The starting design is a 118-residue nanobody that lies across a largely helical surface of its target, a YlbF family regulator from a Bacillota bacterium.

Target sequence: MIKEKAAELAAAIKESEEYKGLQSARARVKLDPNASDLLDRLQLLQEKIIGLQQQGQAITQEVVEELRTLEGQMQLNLTLRHMVESQQKFEDLMDGVNQILAETLN

Starting design: QWQLVESGGGLVQAGGSLRLSCTASGFISLTSIDGWYRQTAGNEREWVAFIVFLGKKAYADSVKGRFTISRDNAKNTVYLQMNSLKPEDTAVYYCATITALEDGWISWGQGTPVTVSS

Predicted structure:
């Protein structure tokens, strides 16, 4: 019963404008080589930073400058800005769902 | 000016739970990494958890399976759900943001103390 209701909720989320908008925005990133490259570089850099912290190593000025350069490049890419906006809308939807659950179970 | 405000600390018995919150007053960018550190007296700050804007999470080995980091972008708030707390989790917890938008690469909150009694 609980798993059935969870599946129904997931189906409703997939039909939402927020979910569809995010999926569309992600597809546009895959079709935009500049946007895809920037996102891949960001993910690798963030994995490097996390790895340094897991190993107890300092985050160097070189890594910080690389992050700053990437930030500037990503701010100029309209496909990535659209995806960020779509991600925020979807997260707002999910925060609303999670808030209903939290309030109901209290 | 970036300001980070923590809340949710306190005293709890071993095995209990607490939820920490950290609200940012500045813009959070796609490249920002948000997280939590903790510090005991006489020691350096210890990394606890990170979350990136697109949702990837990472945890220190000492808290994996017990702590969960999450984010509410509408409120510019990062949470740390701490379950199955142990006396060794006793520390001042600081939220932090690694960002390329400031001359200093990391911004710190003021800290919120957490005490776990046996």

The binder's CDR1 loop sits against target Leu42, Glu71 and Met74, CDR2 reaches target Ile50 and Val84, and CDR3 covers target Ile59, Val64 and Arg68. Numbering runs sequentially along each chain, with no antibody scheme. All structures and binding outcomes here are computed, not measured in a laboratory. Each trial alters the working design, meaning the best binder so far.

## Trial 1

Phenylalanine 50 to histidine and alanine 58 to methionine alter contacts with target Ile50, phenylalanine 53 to glycine with Val84, and alanine 100 to glutamate with Arg68. Do they destabilize the complex?

Prediction: Yes, it becomes less stable. The binder shifts, loses the ring against target Val84 and brings a negative charge near target Glu71, all plausible costs.

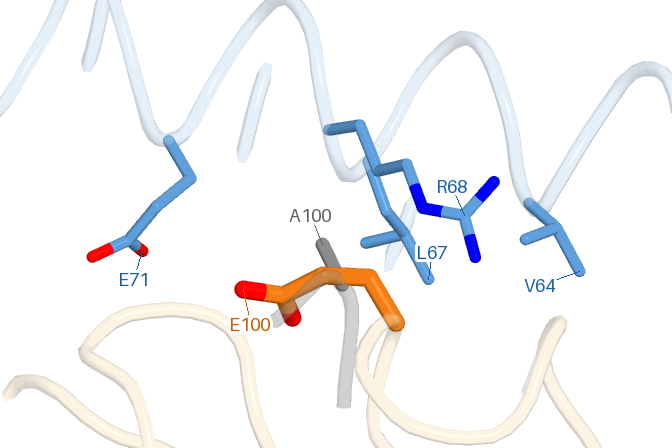
Alanine 100 to glutamate near target Arg68 and Glu71, with the old side chain gray, the new orange and target residues blue. The close-ups each come from a single predicted structure, whose polar contacts are dashed; the text counts only contacts that most of the models share.

## Trial 2

Valine 52 to tyrosine, leucine 54 to proline, alanine 100 to valine and leucine 101 to tyrosine replace residues touching target Gln46, Met83, Arg68 and Glu71, respectively. Is binding upgraded or downgraded?

Prediction: Neither; a sideways move. The tyrosines hydrogen-bond to target Glu47 and Glu71, perhaps offsetting the salt bridge that binder Lys56 loses.

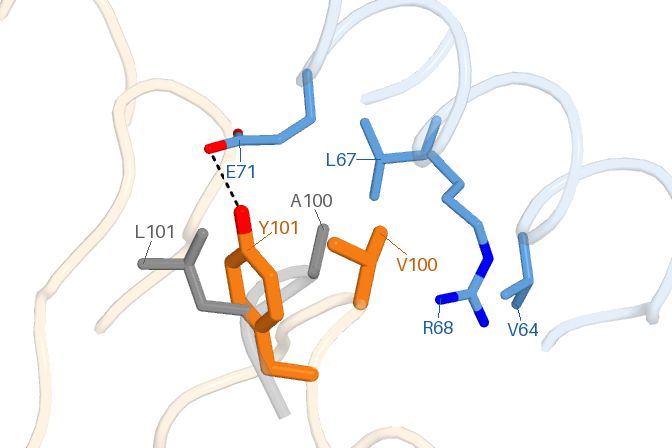
Alanine 100 to valine and leucine 101 to tyrosine near target Arg68 and Glu71.

## Trial 3

Leucine 54 to asparagine, alanine 58 to serine, alanine 100 to leucine and leucine 101 to aspartate change contacts with target Met83, Ile50, Arg68 and Glu71. Is affinity gained or lost?

Prediction: Much is lost. No reliable pose emerges, so repulsion between the aspartate and target Glu71 is only a guess.

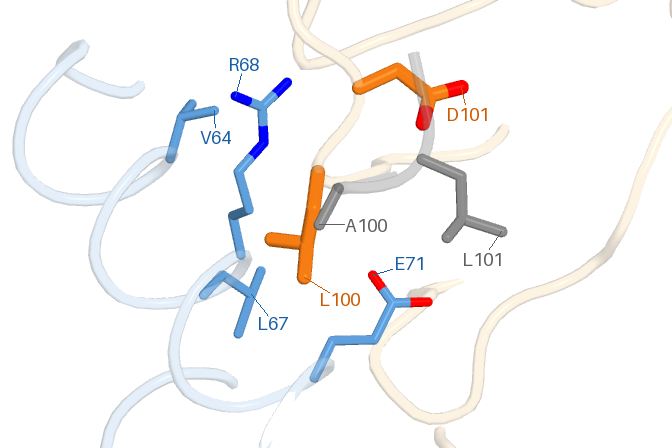
Alanine 100 to leucine and leucine 101 to aspartate near target Arg68 and Glu71.

## Trial 4

Binder Thr31 hydrogen-bonds to target Glu71. Is association destabilized by threonine 31 to isoleucine, with serine 32 to isoleucine and valine 52 to isoleucine beside target Gln46, and aspartate 103 to glycine beside Arg68?

Prediction: Yes, severely. The binder cannot be placed with confidence, though losing the threonine's hydroxyl may contribute.

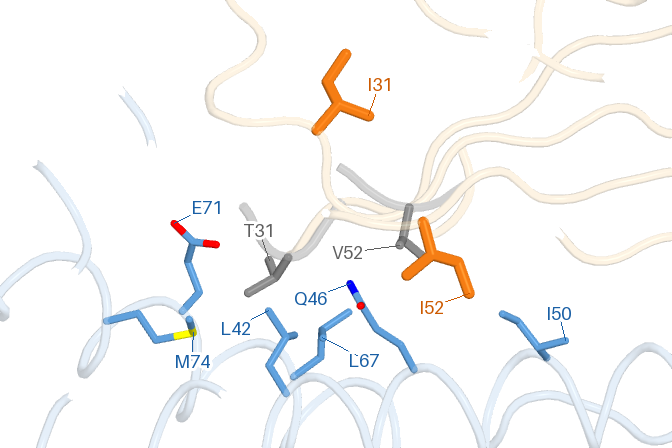
Threonine 31 to isoleucine and valine 52 to isoleucine, overlaid on the earlier pose, near target Gln46 and Glu71.

## Trial 5

Phenylalanine 27 to tyrosine, isoleucine 33 to glutamate, alanine 58 to isoleucine and tryptophan 105 to arginine replace neighbors of target Gln75, Ile49, Ile50 and Ile59. Upgrade or downgrade?

Prediction: A downgrade. The tyrosine and arginine find no lasting partner, and the glutamate lies against target Ile49, probably a poor setting for a charge.

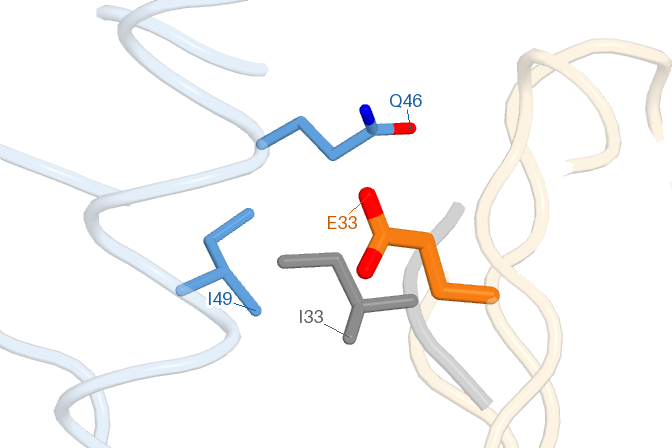
Isoleucine 33 to glutamate near target Gln46 and Ile49.

## Trial 6

Serine 29 to glycine, leucine 30 to phenylalanine and valine 52 to threonine change contacts with target Glu71, Met74 and Gln46, while glycine 104 to aspartate changes a residue without steady contacts. Does affinity rise or fall?

Prediction: It rises, and this becomes the working design. The ring spreads over target Met74, Gln75, Leu80, Arg81 and Val84, while its backbone bonds to Glu71, possibly outweighing the serine's lost hydrogen bond.

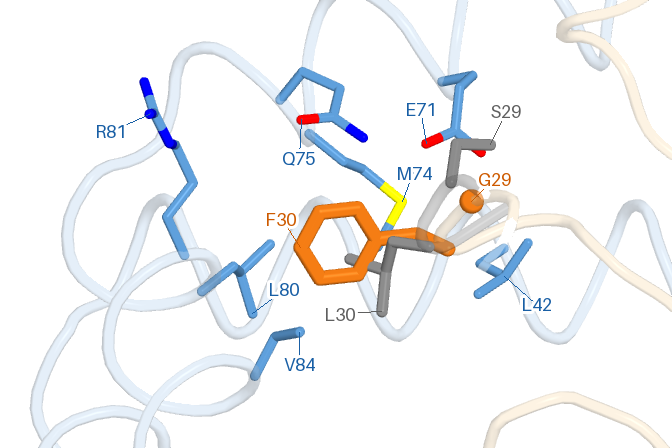
Leucine 30 to phenylalanine and serine 29 to glycine near target Glu71, Met74 and Val84.

## Trial 7

Phenylalanine 30 to glutamate replaces that ring, and lysine 56 to aspartate replaces the salt-bridge partner of target Glu47. With phenylalanine 53 to tryptophan and leucine 54 to isoleucine, beside target Val84 and Leu39, is association less stable?

Prediction: Yes. The glutamate pairs with target Arg81, apparently too little to repay the lost packing and original salt bridge.

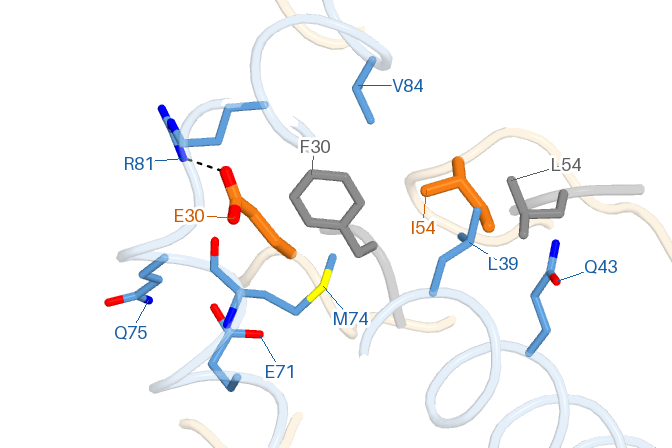
Phenylalanine 30 to glutamate and leucine 54 to isoleucine near target Arg81 and Leu39.

## Trial 8

Phenylalanine 27 to leucine, phenylalanine 30 to tryptophan, serine 32 to lysine and alanine 58 to isoleucine replace neighbors of target Gln75, Met74, Gln46 and Ile50. Is this a step up or down?

Prediction: Neither. Tryptophan covers nearly the same patch as phenylalanine, suggesting that extra bulk adds little.

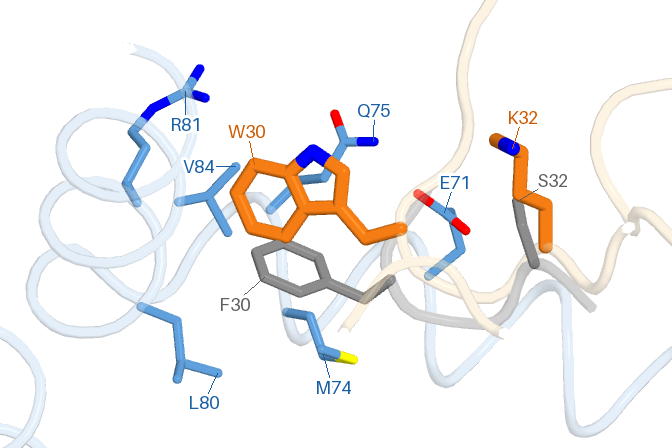
Phenylalanine 30 to tryptophan and serine 32 to lysine, with target Met74 and Val84.

## Trial 9

Phenylalanine 30 to isoleucine, phenylalanine 53 to tyrosine, alanine 58 to threonine and glutamate 102 to alanine affect contacts with target Met74, Val84, Ile50 and Arg68. Does the variant gain or lose affinity?

Prediction: Affinity is conserved. Isoleucine covers less surface, but backbone bonds to target Glu71 and Arg68 persist, and added packing on Ile49 and Ile50 may compensate.

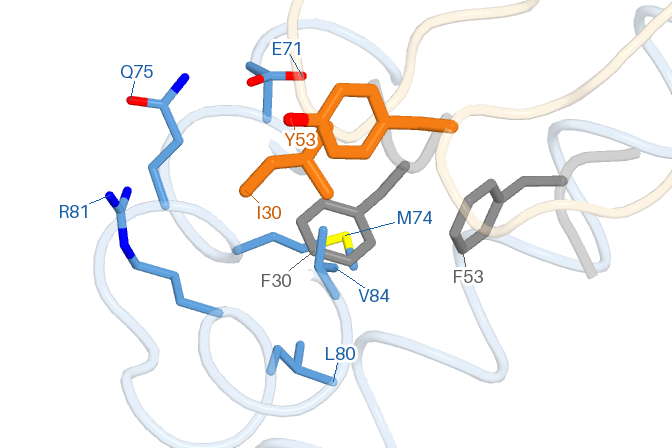
Phenylalanine 30 to isoleucine and phenylalanine 53 to tyrosine near target Met74 and Val84.

## Trial 10

Alanine 58 to threonine and tryptophan 105 to glycine replace residues resting on target Ile50 and Ile59. Leucine 101 to tyrosine and aspartate 103 to proline replace ones grazing target Glu71 and Arg68. Does stability suffer?

Prediction: No, it improves, giving a new working design. The tyrosine lies against target Glu71, the proline's backbone bonds to target Gln61, and binder Ile98 reaches target Ile49. Proline may also stiffen the loop.

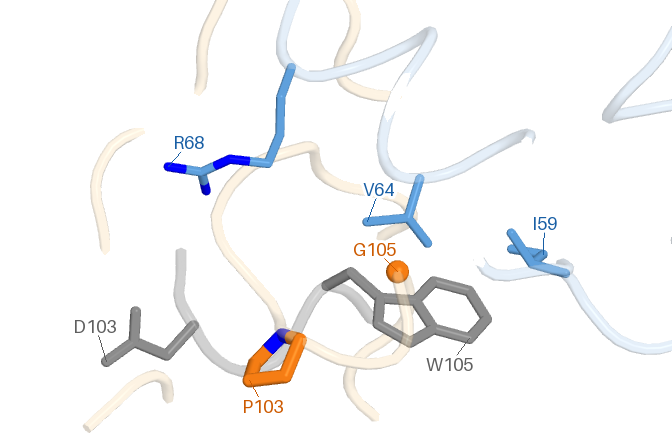
Tryptophan 105 to glycine and aspartate 103 to proline near target Ile59, Val64 and Arg68.

## Trial 11

Serine 32 to asparagine, leucine 54 to phenylalanine and aspartate 104 to asparagine change light contacts with target Gln46, Leu39 and Val64. Isoleucine 98 to leucine changes firmer ones with target Ile49, Gln53 and Ile59. Upgrade or downgrade?

Prediction: A sideways move. The phenylalanine gains hydrophobic contacts while the leucine retains only target Ile59, effects that may cancel.

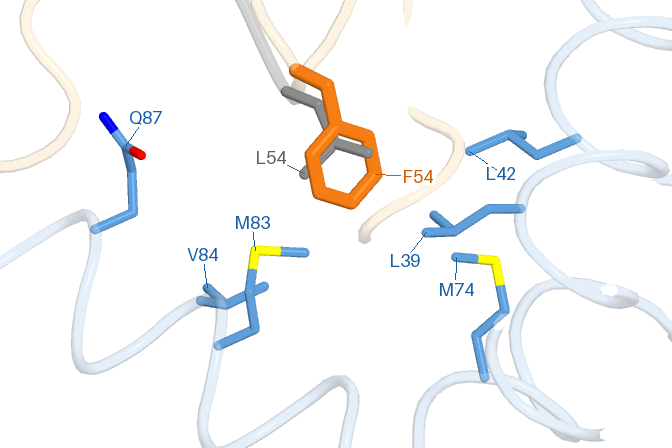
Leucine 54 to phenylalanine near target Leu39, Leu42, Met74 and Val84.

## Trial 12

Threonine 99 to serine, tyrosine 101 to glycine, proline 103 to glutamate and glycine 105 to leucine replace neighbors of target Leu67, Glu71, Gln61 and Val64. Is affinity gained or lost?

Prediction: It is lost. Leucine settles against target Ile59 and Val64, but binder positions 98 and 101 lose packing, perhaps because the loop loosens.

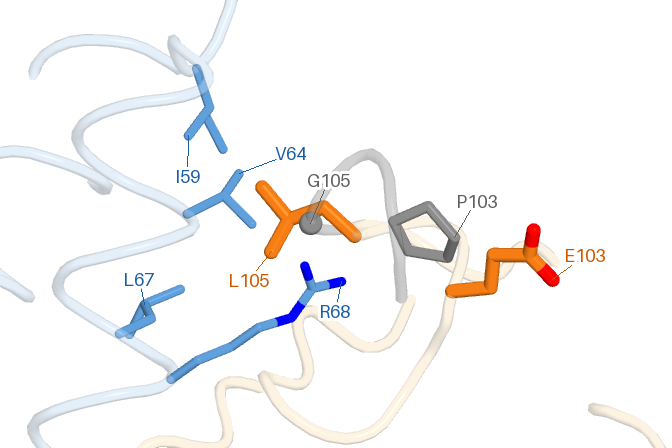
Glycine 105 to leucine and proline 103 to glutamate near target Ile59, Val64 and Arg68.

## Trial 13

Isoleucine 33 to leucine, alanine 100 to valine, tyrosine 101 to phenylalanine and proline 103 to leucine alter contacts with target Ile50, Arg68, Glu71 and Gln61. Is the complex less stable?

Prediction: Yes, far less. Binder Ser32 gains hydrogen bonds, but positions 30 and 100 lose theirs and packing thins, suggesting that shape matters even among similar side chains.

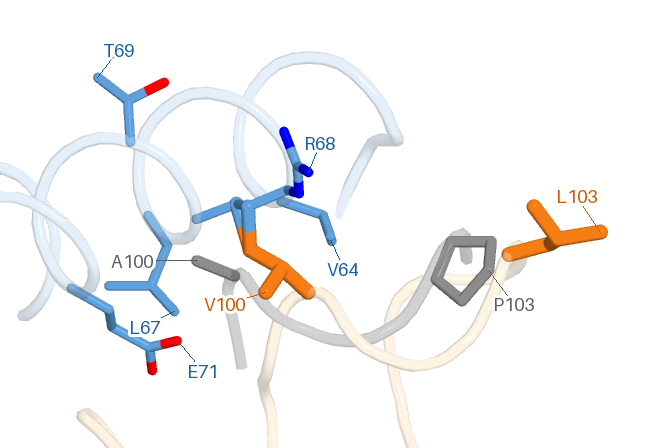
Alanine 100 to valine and proline 103 to leucine near target Arg68, with the old binder overlaid on the new pose.

## Trial 14

Threonine 31 to valine and proline 103 to leucine replace hydrogen-bond partners of target Glu71 and Gln61. Isoleucine 33 to leucine and isoleucine 98 to arginine replace residues against target Ile49. Is binding upgraded or downgraded?

Prediction: Sharply downgraded. Valine keeps threonine's packing but lacks its hydroxyl, and both contacts with target Ile49 disappear. Either loss could matter.

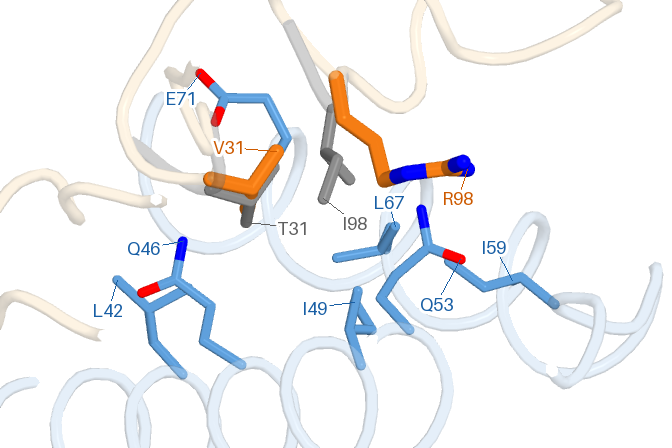
Threonine 31 to valine and isoleucine 98 to arginine near target Glu71 and Ile49.

## Trial 15

Phenylalanine 30 to isoleucine, phenylalanine 53 to tyrosine and glutamate 102 to alanine return, beside target Met74, Val84 and Val64. Aspartate 34 to threonine joins them at a position without steady contacts. Does affinity rise or fall?

Prediction: It rises, and all four enter the working design. Binder Ser32 gains a backbone bond to target Gln46, as do binder Ala102 and Pro103 to target Arg68. Removing the aspartate's charge may help indirectly, but the background has changed since trial 9, so its effect is not isolated.

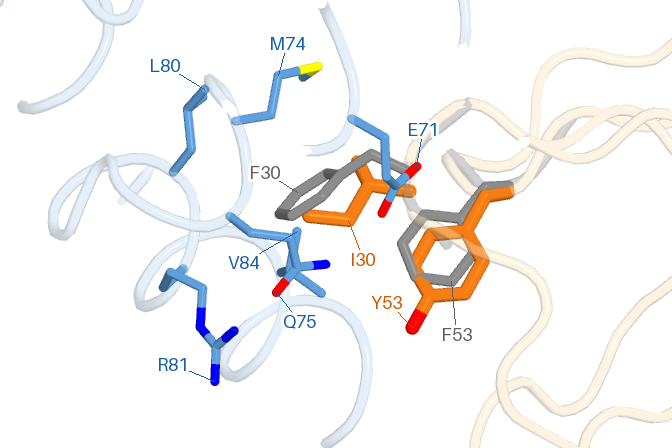
Phenylalanine 30 to isoleucine and phenylalanine 53 to tyrosine near target Glu71, Met74 and Val84.

## Trial 16

Glycine 29 to histidine and threonine 31 to asparagine replace neighbors of target Glu71. With isoleucine 33 to leucine at target Ile49 and proline 103 to glutamate at Arg68, does association weaken?

Prediction: Yes, greatly. The binder shifts, and of the four new residues only leucine holds contact, plausibly because the threonine anchor is gone.

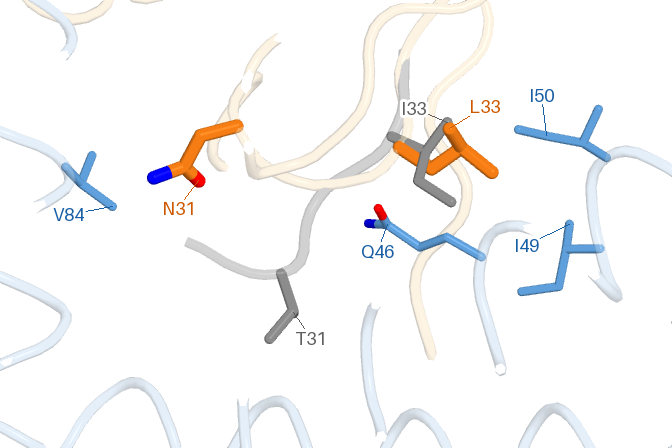
Threonine 31 to asparagine and isoleucine 33 to leucine near target Gln46 and Ile49, with the old binder overlaid on the new pose.

## Trial 17

Glycine 29 to arginine and tyrosine 101 to leucine replace neighbors of target Glu71, threonine 52 to isoleucine a neighbor of Gln46, and glycine 55 to histidine an unengaged residue. Upgrade or downgrade?

Prediction: A large downgrade. Arginine pairs with target Glu71 and histidine bonds to Glu91, but binder Ile30 and Thr31 lose backbone bonds to target Glu71 that may matter more.

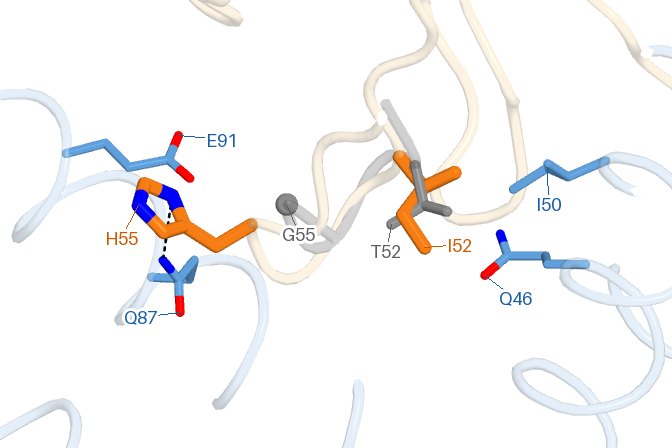
Glycine 55 to histidine and threonine 52 to isoleucine near target Glu91 and Gln46.

## Trial 18

Phenylalanine 50 to methionine, tyrosine 53 to asparagine, leucine 54 to glutamine and isoleucine 98 to methionine alter contacts with target Ile50, Val84, Gln87 and Ile49. Is affinity gained or lost?

Prediction: It is lost. The methionines keep most packing and glutamine bonds to target Gln46, so the missing ring against target Val84 is a likely contributor.

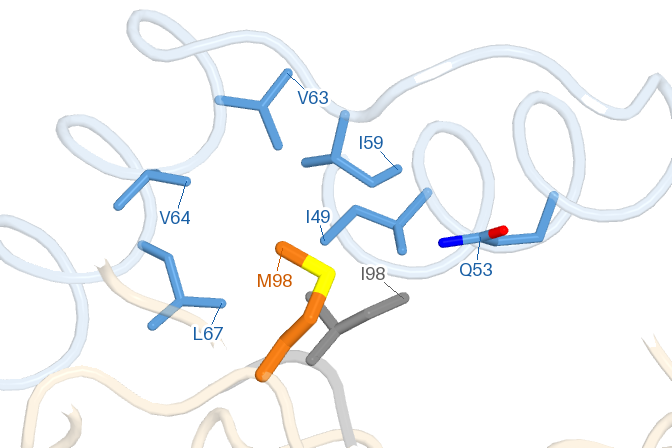
Isoleucine 98 to methionine near target Ile49, Gln53 and Ile59.

## Trial 19

Phenylalanine 27 to leucine and phenylalanine 50 to proline replace rings on target Gln75 and Ile50. Leucine 54 to threonine and alanine 102 to proline replace residues with backbone bonds to target Gln87 and Arg68. Is association less stable?

Prediction: Yes, much less. Threonine meets target Met83 and Val84, but the other three largely disengage, and the prolines may distort the backbone.

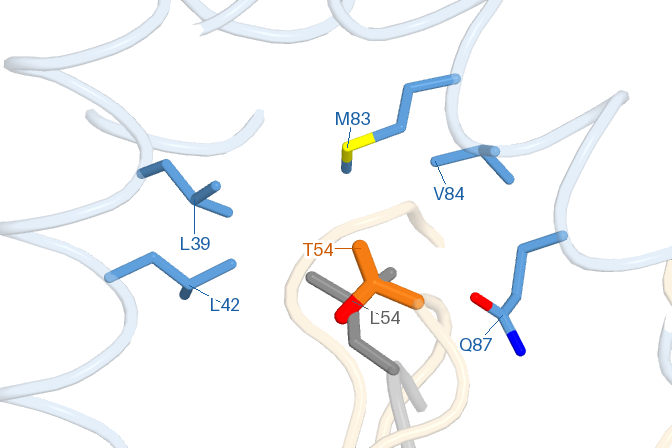
Leucine 54 to threonine near target Met83, Val84 and Gln87.

## What the target wants

The best design comes from trial 15 and builds on trials 6 and 10. It is predicted to bind far better than the start.

Final design: QWQLVESGGGLVQAGGSLRLSCTASGFIGITSITGWYRQTAGNEREWVAFITYLGKKTYADSVKGRFTISRDNAKNTVYLQMNSLKPEDTAVYYCATITAYAPDGISWGQGTPVTVSS

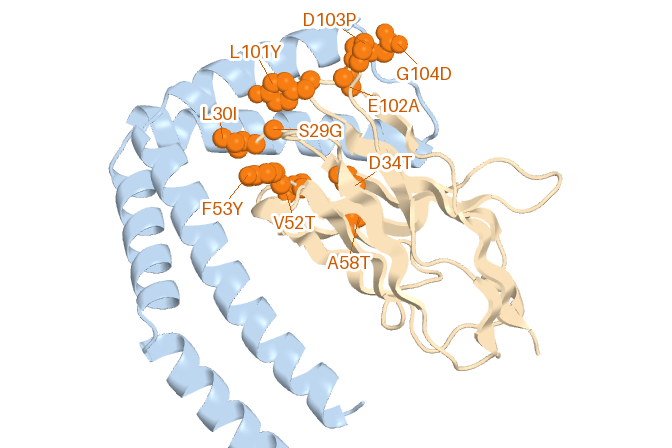
The final complex, with the target pale blue, the binder pale orange and side chains that differ from the start as orange spheres.

Because replacements come in groups, lessons about single positions are inferences. The predictions favor a CDR1 anchored on target Glu71 and Gln46, with binder Thr31 supplying a hydroxyl and close packing, and binder Ile33 a branched hydrophobic surface for target Ile49 and Ile50. Every variant replacing either fares worse. Binder position 30 accepts hydrophobic side chains of several sizes.

Elsewhere, they favor binder Phe50 on target Ile50, phenylalanine or tyrosine at position 53 on target Val84, and a branched hydrophobic residue at position 98 by target Ile59. Binder Ala100, Ala102 and Pro103 offer backbone bonds to target Arg68, while binder Tyr101 covers target Glu71. The predictions argue against putting charges on the hydrophobic patches, removing the CDR2 rings or Pro103, and adding salt bridges at the expense of CDR1's hydrogen bonds.